Swapping side chains on a minibinder for CLV56_1668

The starting design is a 65-residue minibinder whose two helices lie against a largely helical surface of its target, the nucleoid-associated protein CLV56_1668 from Propionibacteriales. All structures and binding effects here are computed rather than measured, so they may be mistaken.

Target sequence: MFGDGTEGGMPDMSALLEQAQQMQQQLLAAKEELSHARLTGEAAGGLVKATVSGTGELVAVEIAPAAVDPEDAELLGDMVVAAVRDATERAEVLAAEKLGPFAGGFDGPSDSGPGALGSGGSPFGI

Starting binder: HRRELKEIFERFAEQYEQFREQLREMREEGGGDEDAEMLEEIETILEENFRIFHSLFRKLIERDR

Predicted starting complex, target first:
């Protein structure tokens, strides 16, 4: 290492630090957006609805009286699970859209070349 | 969609490990106190970024295991 840290350190280190800080700010912003997002899933033709946050936390469940069979509580439970799965799937789509840029592009192996983006495709902050 | 999130996290983790390797190499080359302090700060931020990303992954994926 030529640099003993004399003049503001090496340019690569200062750039890496700035990239890491910028990445952190963007990650925290994405986390905030996801935690405030609301995704609604449905089951039983819309008679059961579940709402989750963008981070997948269950926020609400709405059950129409028409969905309730008092003699078959297991059926209602299955409807709720289906609605939550539907809502969670939507949250996963949103999360992939918000978090994908932090992992770089990766459309799987392309056959026309080395398919990988390589190490240069990722932000230095990670 | 869950598969897509898993692939995103795996690539993030790979990039994190590659960058840690680069920081280790820079540390082995030595340097002054300012270089060592900057490398330490970069490592700290990297670890925090990994924890943030991993916490989102756990909320979305591992909750469902």

The binder's first helix runs past target Glu92, Ala96, Leu99 and Phe102 toward Leu16. Its second travels from target Met13 past Gln24 and Leu27 to Thr55. Each variant is compared with the template, the best design so far, which is initially the starting design. Swaps are always in the binder, and the residues they touch belong to the target.

What comes of changing phenylalanine 12 to leucine, glutamine 18 to methionine and phenylalanine 19 to leucine? The two rings rest on target Phe102 and Leu16 respectively, while Gln18 has no lasting partner. The variant underperforms in silico. Leu12 keeps Phe102 and adds Ala103, and Met18 stays free, but binder Leu19 and Met26 both lose Leu16. The smaller side chain at 19 may leave that greasy patch uncovered.

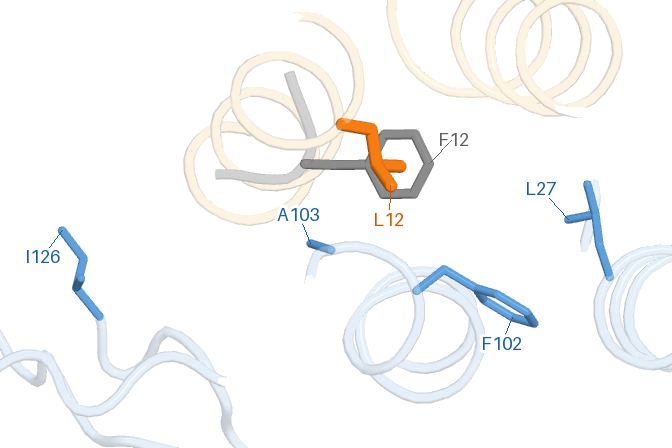
Phenylalanine 12 to leucine near target Phe102 and Ala103, with the old side chain gray, the new one orange and target residues blue. In every panel, a dashed line is a polar contact in that particular model; the text follows the consensus of the predictions, so the two can differ.

How does the binder take isoleucine 8 to leucine, arginine 11 to tyrosine and glutamine 15 to valine? Ile8 nestles among target Ala96, Leu99, Gly100 and Phe106, Arg11 touches Phe106, and Gln15 hydrogen-bonds to the Ala103 backbone. Predicted affinity is much lower. Leu8 reaches only Gly100 and Ala103, Tyr11 moves to Ala103, and Val15 finds no partner. Binder Phe12 also loses Phe102, suggesting that the first helix sits less snugly.

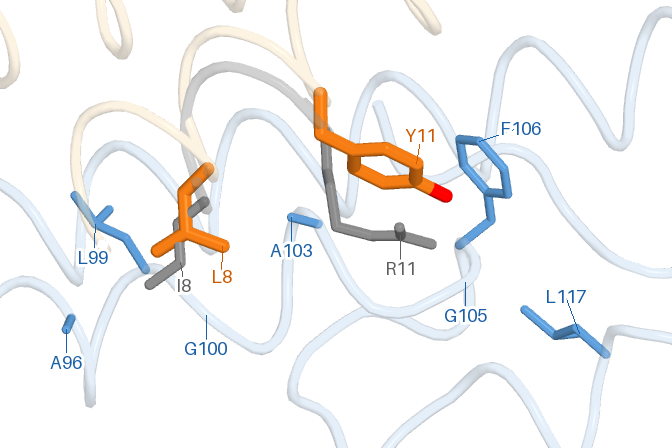
Isoleucine 8 to leucine and arginine 11 to tyrosine, with target Ala96, Leu99, Ala103 and Phe106.

What about histidine 1 to phenylalanine, arginine 2 to glutamine, arginine 11 to tyrosine and glycine 32 to alanine? His1 leans on target Glu89 and Val93, Arg2 forms a salt bridge with Glu92, Arg11 meets Phe106, and Gly32 sits free in the loop. The predicted effect is strongly negative. The binder shifts, with Phe1 keeping only Val93, Tyr11 on Ala103 and Ala32 still free. Neutral Gln2 merely grazes Glu92, so the lost charge pair is a plausible cost.

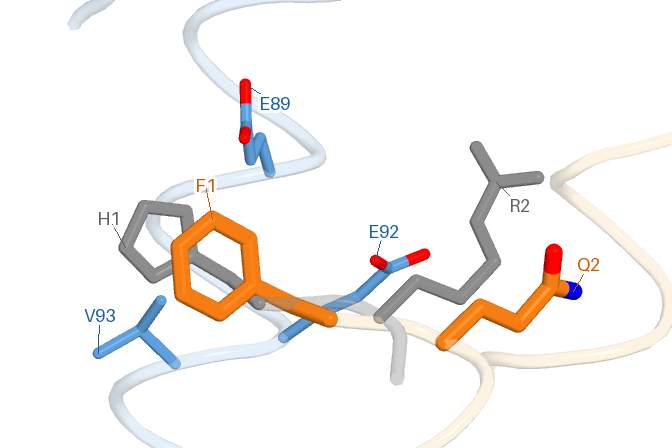
Histidine 1 to phenylalanine and arginine 2 to glutamine beside target Glu89, Glu92 and Val93.

Where do isoleucine 8 to valine, phenylalanine 53 to tryptophan and leucine 56 to isoleucine lead? All three original residues touch target Leu99, with Phe53 also on Leu27 and Phe102, and Leu56 on Lys31. This variant underperforms badly in silico. Ile56 preserves both contacts, but Val8 retains just Gly100 and Trp53 just Leu27. One side chain is probably too short and the other too bulky to fit around Leu99.

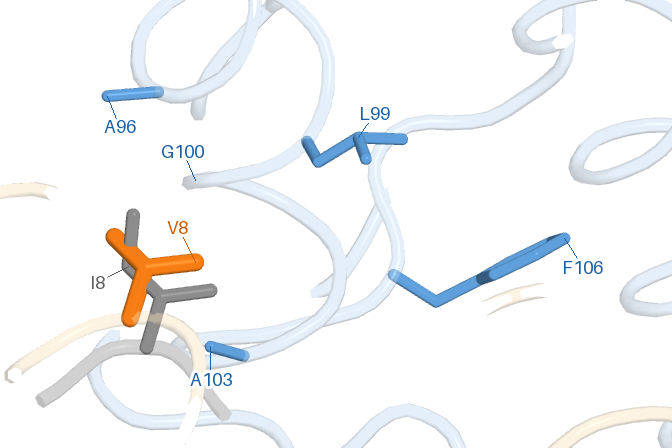
Isoleucine 8 to valine among target Ala96, Leu99, Gly100 and Phe106.

Suppose we change histidine 1 to phenylalanine, methionine 26 to isoleucine and leucine 56 to tryptophan? His1 lies by target Glu89 and Val93, Met26 covers Met13 and Leu16, and Leu56 sits between Lys31 and Leu99. Predicted affinity falls sharply. The model cannot place the binder reliably, so no new contacts can be read. Crowding by tryptophan is one possibility.

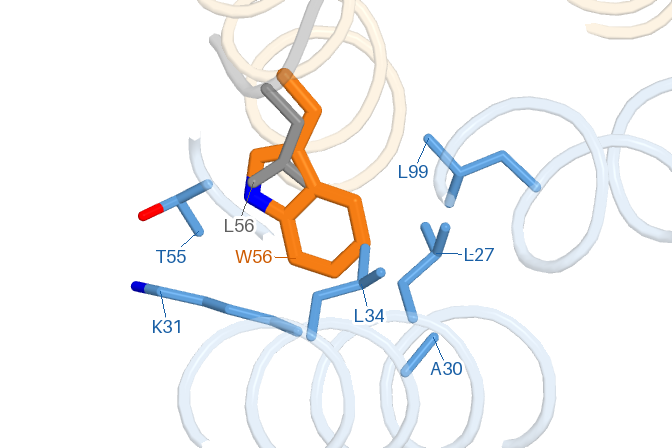
Leucine 56 to tryptophan near target Leu27, Lys31 and Leu99.

What follows from glutamate 34 to serine, asparagine 49 to glutamine, phenylalanine 53 to asparagine and isoleucine 61 to histidine? Asn49 hydrogen-bonds to target Gln24 and the Ala20 backbone, and Phe53 joins Leu27, Leu99 and Phe102. Glu34 is free, and Ile61 only brushes Glu92. The predicted effect is heavily negative, and no dependable binding arrangement emerges. A small polar amide at 53 would be a poor match for such oily neighbors.

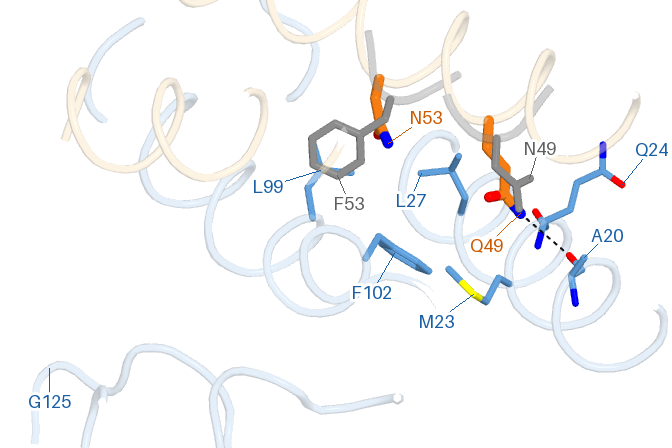
Asparagine 49 to glutamine and phenylalanine 53 to asparagine, with target Gln24, Leu27, Leu99 and Phe102.

How do histidine 1 to serine, glutamine 18 to arginine and arginine 63 to asparagine fare? His1 touches target Glu89 and Val93, Gln18 has no partner, and Arg63 skims Thr88. The variant outperforms in silico and becomes the template, carrying all three swaps forward. Ser1 only grazes Glu92 and Val93, and neither Arg18 nor Asn63 holds on to the target. These contacts do not explain the gain.

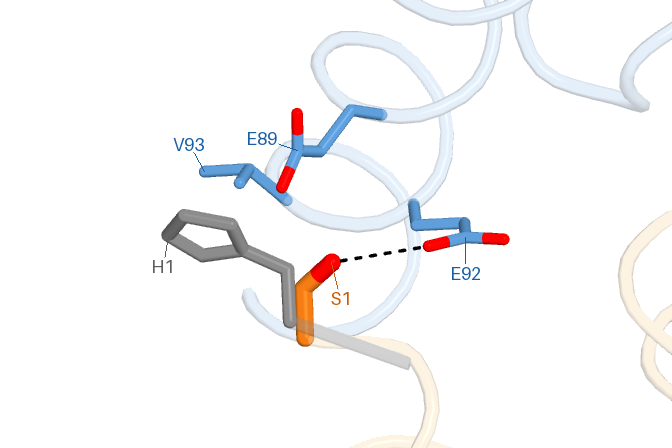
Histidine 1 to serine beside target Glu89, Glu92 and Val93.

What happens with glutamine 15 to glycine, glutamine 22 to methionine and leucine 56 to threonine? Gln15 bonds to the target's Ala103 backbone, Gln22 is free, and Leu56 touches Lys31 and Leu99. Predicted affinity is about the same, so the template stays. Gly15 gives up the hydrogen bond, Met22 remains free, and Thr56 keeps only Leu99. Neighbors may compensate, since binder Ser55 now bonds to Lys31, Phe57 reaches Leu99 and Phe12 gains Phe106.

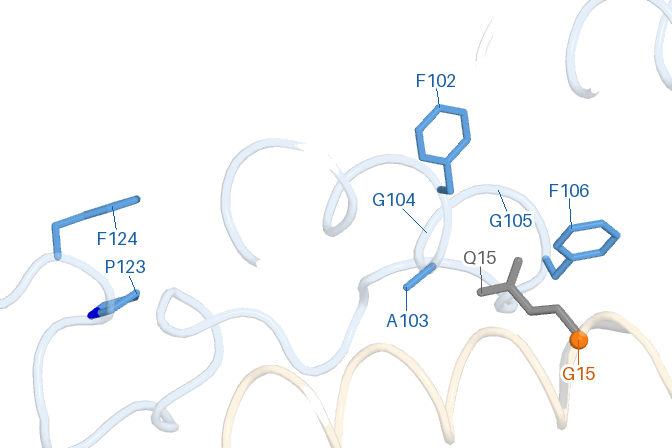
Glutamine 15 to glycine near target Ala103 and Phe106.

What is the effect of aspartate 35 to asparagine, isoleucine 42 to glutamine, leucine 56 to alanine and leucine 60 to valine? Asp35 brushes target Met10 and Met13, Ile42 lies on Leu16 and Leu17, Leu56 on Lys31 and Leu99, and Leu60 on Thr55 and Ala91. In silico the variant underperforms severely, with no trustworthy placement. Making Ile42 polar while trimming two leucines probably removes too much hydrophobic surface from the second helix.

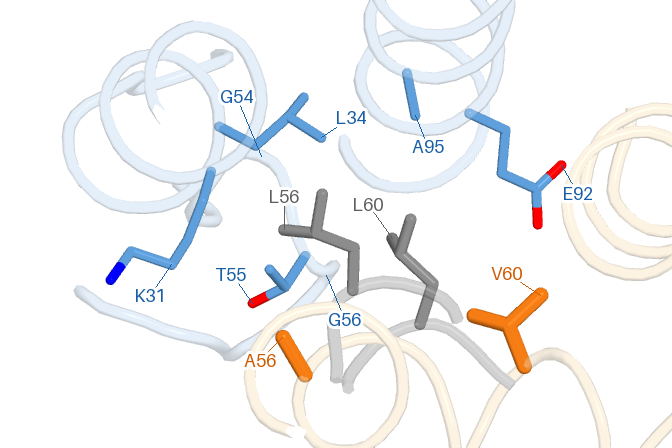
Leucine 60 to valine and leucine 56 to alanine, with target Lys31, Leu34 and Thr55.

And if we change serine 1 to tyrosine, arginine 2 to lysine, glutamine 15 to valine and isoleucine 52 to valine? Ser1 grazes target Glu92 and Val93, Arg2 makes a backbone hydrogen bond with Glu92, Gln15 bonds to Ala103, and Ile52 rests on Leu28. Predicted affinity is far lower. Tyr1 finds Glu89 and Val52 moves to Leu27, but Lys2 and Val15 make only glancing contact, and binder Asn49 loses its bond to Gln24. These lost hydrogen bonds may add up.

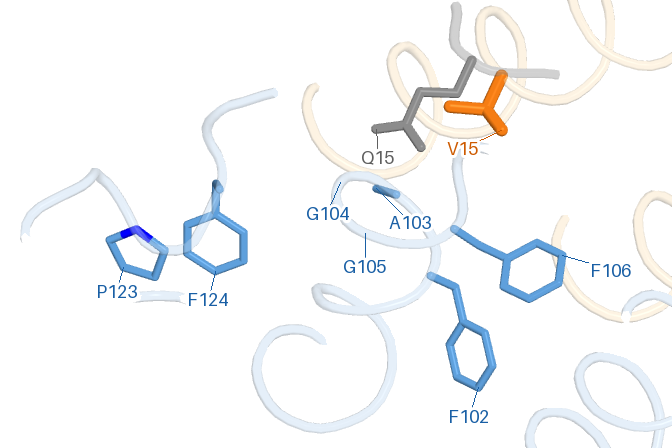
Glutamine 15 to valine near target Phe102, Ala103 and Phe106.

What do serine 1 to threonine, aspartate 35 to glutamine, glutamate 48 to aspartate and phenylalanine 53 to glycine do? Ser1 and Asp35 touch the target lightly, Glu48 bonds to Gln24, and Phe53 sits among Leu27, Leu99 and Phe102. The predicted effect is markedly negative. Thr1 gains a hydrogen bond to Glu92, but Gln35 only skims Met13, the shorter Asp48 loses its bond, and Gly53 touches nothing. Glycine likely leaves a cavity and may also loosen the helix.

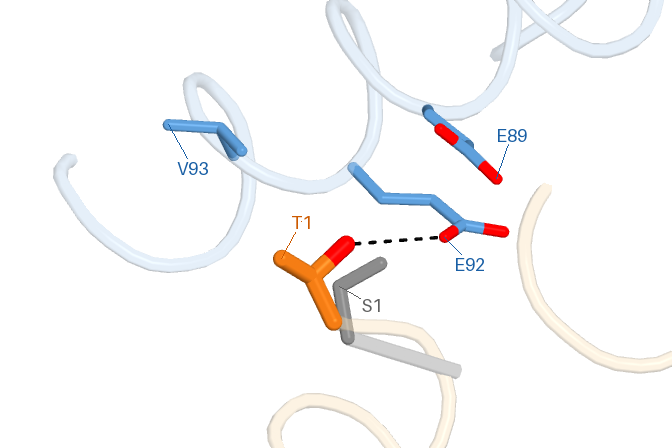
Serine 1 to threonine beside target Glu92 and Val93.

How does the interface respond to glutamate 4 to aspartate, phenylalanine 12 to tryptophan, isoleucine 45 to tryptophan and lysine 59 to glutamine? Glu4 touches target Ala96, Phe12 meets Met23 and Phe102, Ile45 covers Ala20, Gln21 and Gln24, and Lys59 lies on Thr55. The variant underperforms by a wide margin in silico. Trp12 keeps its partners, Asp4 and Gln59 nearly lose theirs, and Trp45 trades Ala20 for Leu17. Binder Gln15 and Asn49 each lose a hydrogen bond, perhaps because the big rings push the surfaces apart.

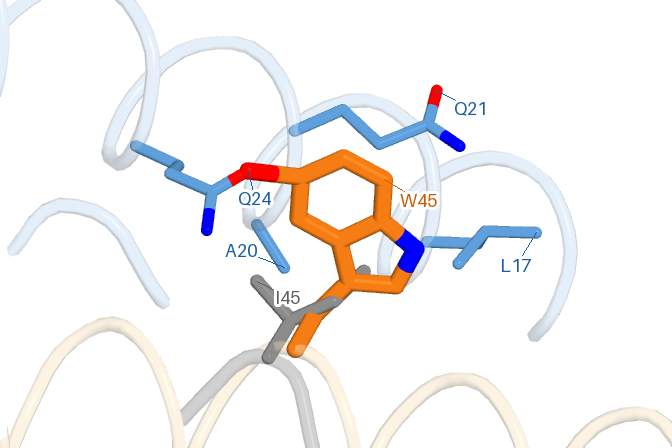
Isoleucine 45 to tryptophan against target Leu17, Ala20, Gln21 and Gln24.

What results from leucine 5 to glutamate, isoleucine 8 to valine and glutamine 22 to glutamate? Leu5 rests on target Glu92, Ala95 and Ala96, Ile8 on Ala96, Leu99 and Gly100, and Gln22 on nothing. Predicted affinity drops steeply. Glu5 bonds to the Val93 backbone but brings its negative charge close to Glu92, and binder Arg2 loses its bond there. Val8 hardly reaches its neighbors, and Glu22 stays free. Repulsion and looser packing probably both contribute.

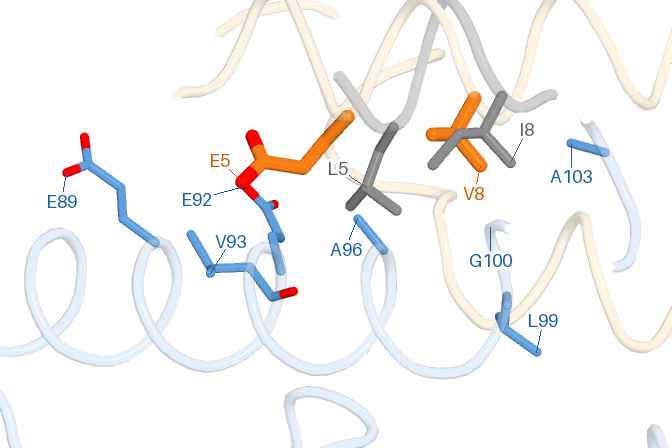
Leucine 5 to glutamate and isoleucine 8 to valine, with target Glu92, Ala96 and Leu99.

What about glutamine 15 to arginine, isoleucine 45 to leucine, leucine 46 to alanine and leucine 60 to isoleucine? Gln15 bonds to target Ala103, Ile45 covers Ala20, Gln21 and Gln24, Leu46 has no steady partner, and Leu60 touches Thr55 and Ala91. The predicted effect is positive, and all four swaps pass into a new template. Arg15 keeps the backbone bond and also reaches Gly125. Leu45 holds Ala20 and Gln21, Ile60 holds Thr55, Ala46 stays free, and binder Asn49 gains Met23. Arginine's reach and closer seating around Asn49 may help, though no swap is tested alone.

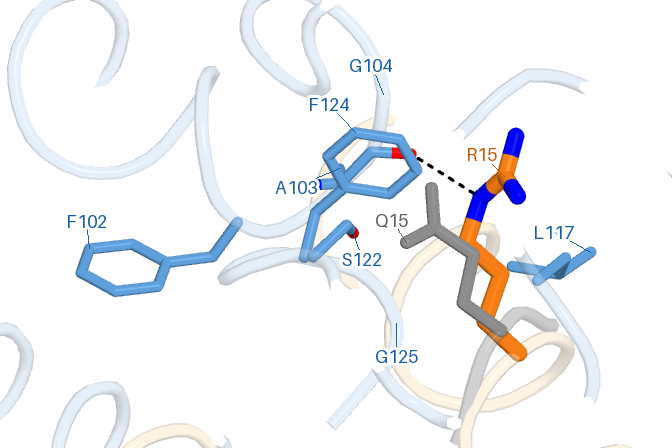
Glutamine 15 to arginine near target Ala103, Phe124 and Gly125.

Where do glutamate 4 to histidine, leucine 39 to methionine and asparagine 49 to aspartate leave the design? Glu4 touches target Ala96, Leu39 touches Met13, and Asn49 bonds to Gln24 and the Ala20 backbone. Predicted affinity is lower. His4 only skims Ala96, and Met39 keeps Met13. Asp49 stays in place but loses both hydrogen bonds. It cannot donate to a backbone carbonyl, and a charge tucked beside Met23 and Leu27 is probably costly.

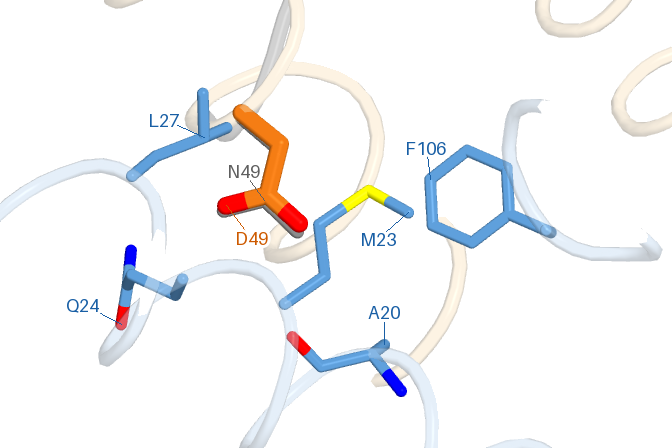
Asparagine 49 to aspartate among target Ala20, Met23, Gln24 and Leu27.

How do serine 1 to aspartate, arginine 15 to methionine, phenylalanine 19 to tyrosine and aspartate 35 to tryptophan turn out? Ser1 grazes target Glu92 and Val93, Arg15 holds Ala103 and Gly125, Phe19 rests on Leu16, and Asp35 on Met13. The variant underperforms in silico. Asp1 and Trp35 keep the same partners, but the binder shifts. Met15 touches Ala103 and Pro123 without a hydrogen bond, and Tyr19 leaves Leu16 for Phe124. Either change could account for the loss.

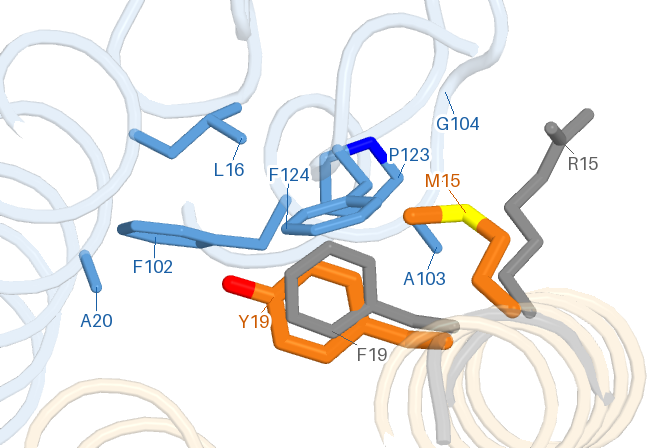
Arginine 15 to methionine and phenylalanine 19 to tyrosine, with target Leu16, Ala103, Pro123 and Phe124.

What comes of leucine 45 to valine, asparagine 49 to alanine, phenylalanine 53 to methionine and leucine 56 to isoleucine? Leu45 covers target Ala20 and Gln21, Asn49 bonds to Ala20 and Gln24, Phe53 meets Leu27, Leu99 and Phe102, and Leu56 touches Lys31. The predicted effect is roughly neutral, and the template is kept. The binder settles differently, with Val45 adding Gln24, Ala49 touching Gln24 and Phe106, Met53 retaining both leucines, and Ile56 reaching Leu99. Binder Phe12 and Ile52 gain Leu27, so fresh hydrophobic packing may offset the missing hydrogen bonds.

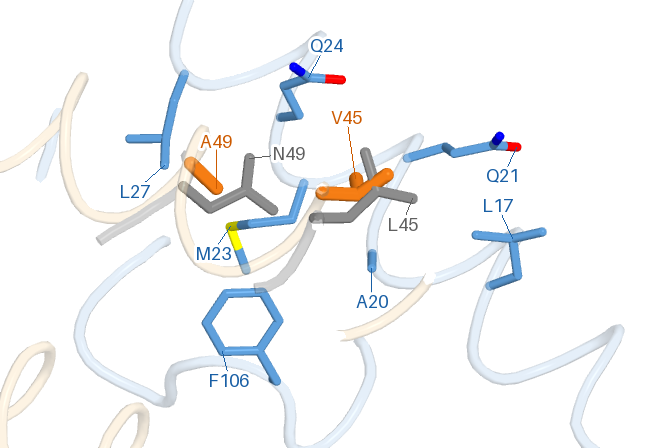
Asparagine 49 to alanine and leucine 45 to valine, with target Ala20, Gln21, Gln24 and Phe106.

What happens with serine 1 to lysine, arginine 18 to valine and isoleucine 52 to methionine? Ser1 brushes target Glu92 and Val93, Arg18 is free, and Ile52 lies on Leu28. The predicted effect is negative. Lys1 and Val18 add no contacts, while Met52 spreads over Leu27 and Leu28. Binder Asn49 loses its bond to Gln24, so methionine may disturb that neighbor, although valine at 18 could also weaken the helix.

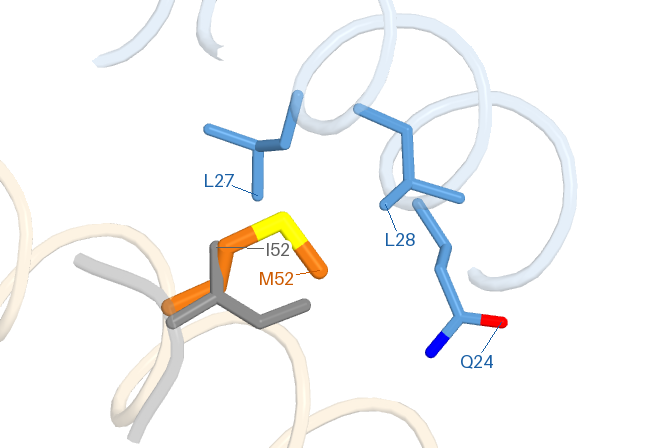
Isoleucine 52 to methionine beside target Gln24, Leu27 and Leu28.

The best design overall is the current template, with Ser1, Arg15, Arg18, Leu45, Ala46, Ile60 and Asn63 in place of the starting residues. Its interface is modelled with confidence, and its predicted affinity is higher than the starting design's.

Final binder: SRRELKEIFERFAERYERFREQLREMREEGGGDEDAEMLEEIETLAEENFRIFHSLFRKIIENDR

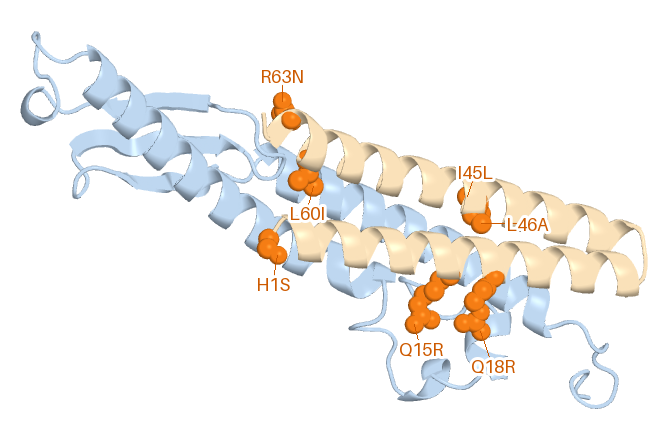
The whole final complex, with the target pale blue, the binder pale orange and side chains that differ from the start as orange spheres.

Because swaps always come in groups, lessons about single positions are inferences. The predictions favor a well-fitted hydrophobic face, with binder Leu5, Ile8 and Phe12 along target Ala96, Leu99 and Phe102, and phenylalanine or possibly methionine at 53 between Leu27 and Leu99. They favor keeping binder Phe19, Met26, Leu39 and Ile42 over target Met13, Leu16 and Leu17, with medium aliphatic side chains at 45, 52 and 60. Position 56 appears to accept leucine, isoleucine or threonine.

Among polar residues, the predictions favor a small serine at binder position 1, Arg2 by target Glu92, Arg15 reaching the Ala103 backbone, and Glu48 and Asn49 beside Gln24, although repacking can apparently replace the bonds at 15 and 49. They weigh against tryptophan in the interface, a shortened or reshaped Ile8, polar or absent side chains at 42 and 53, and negative charge at 5 or 49.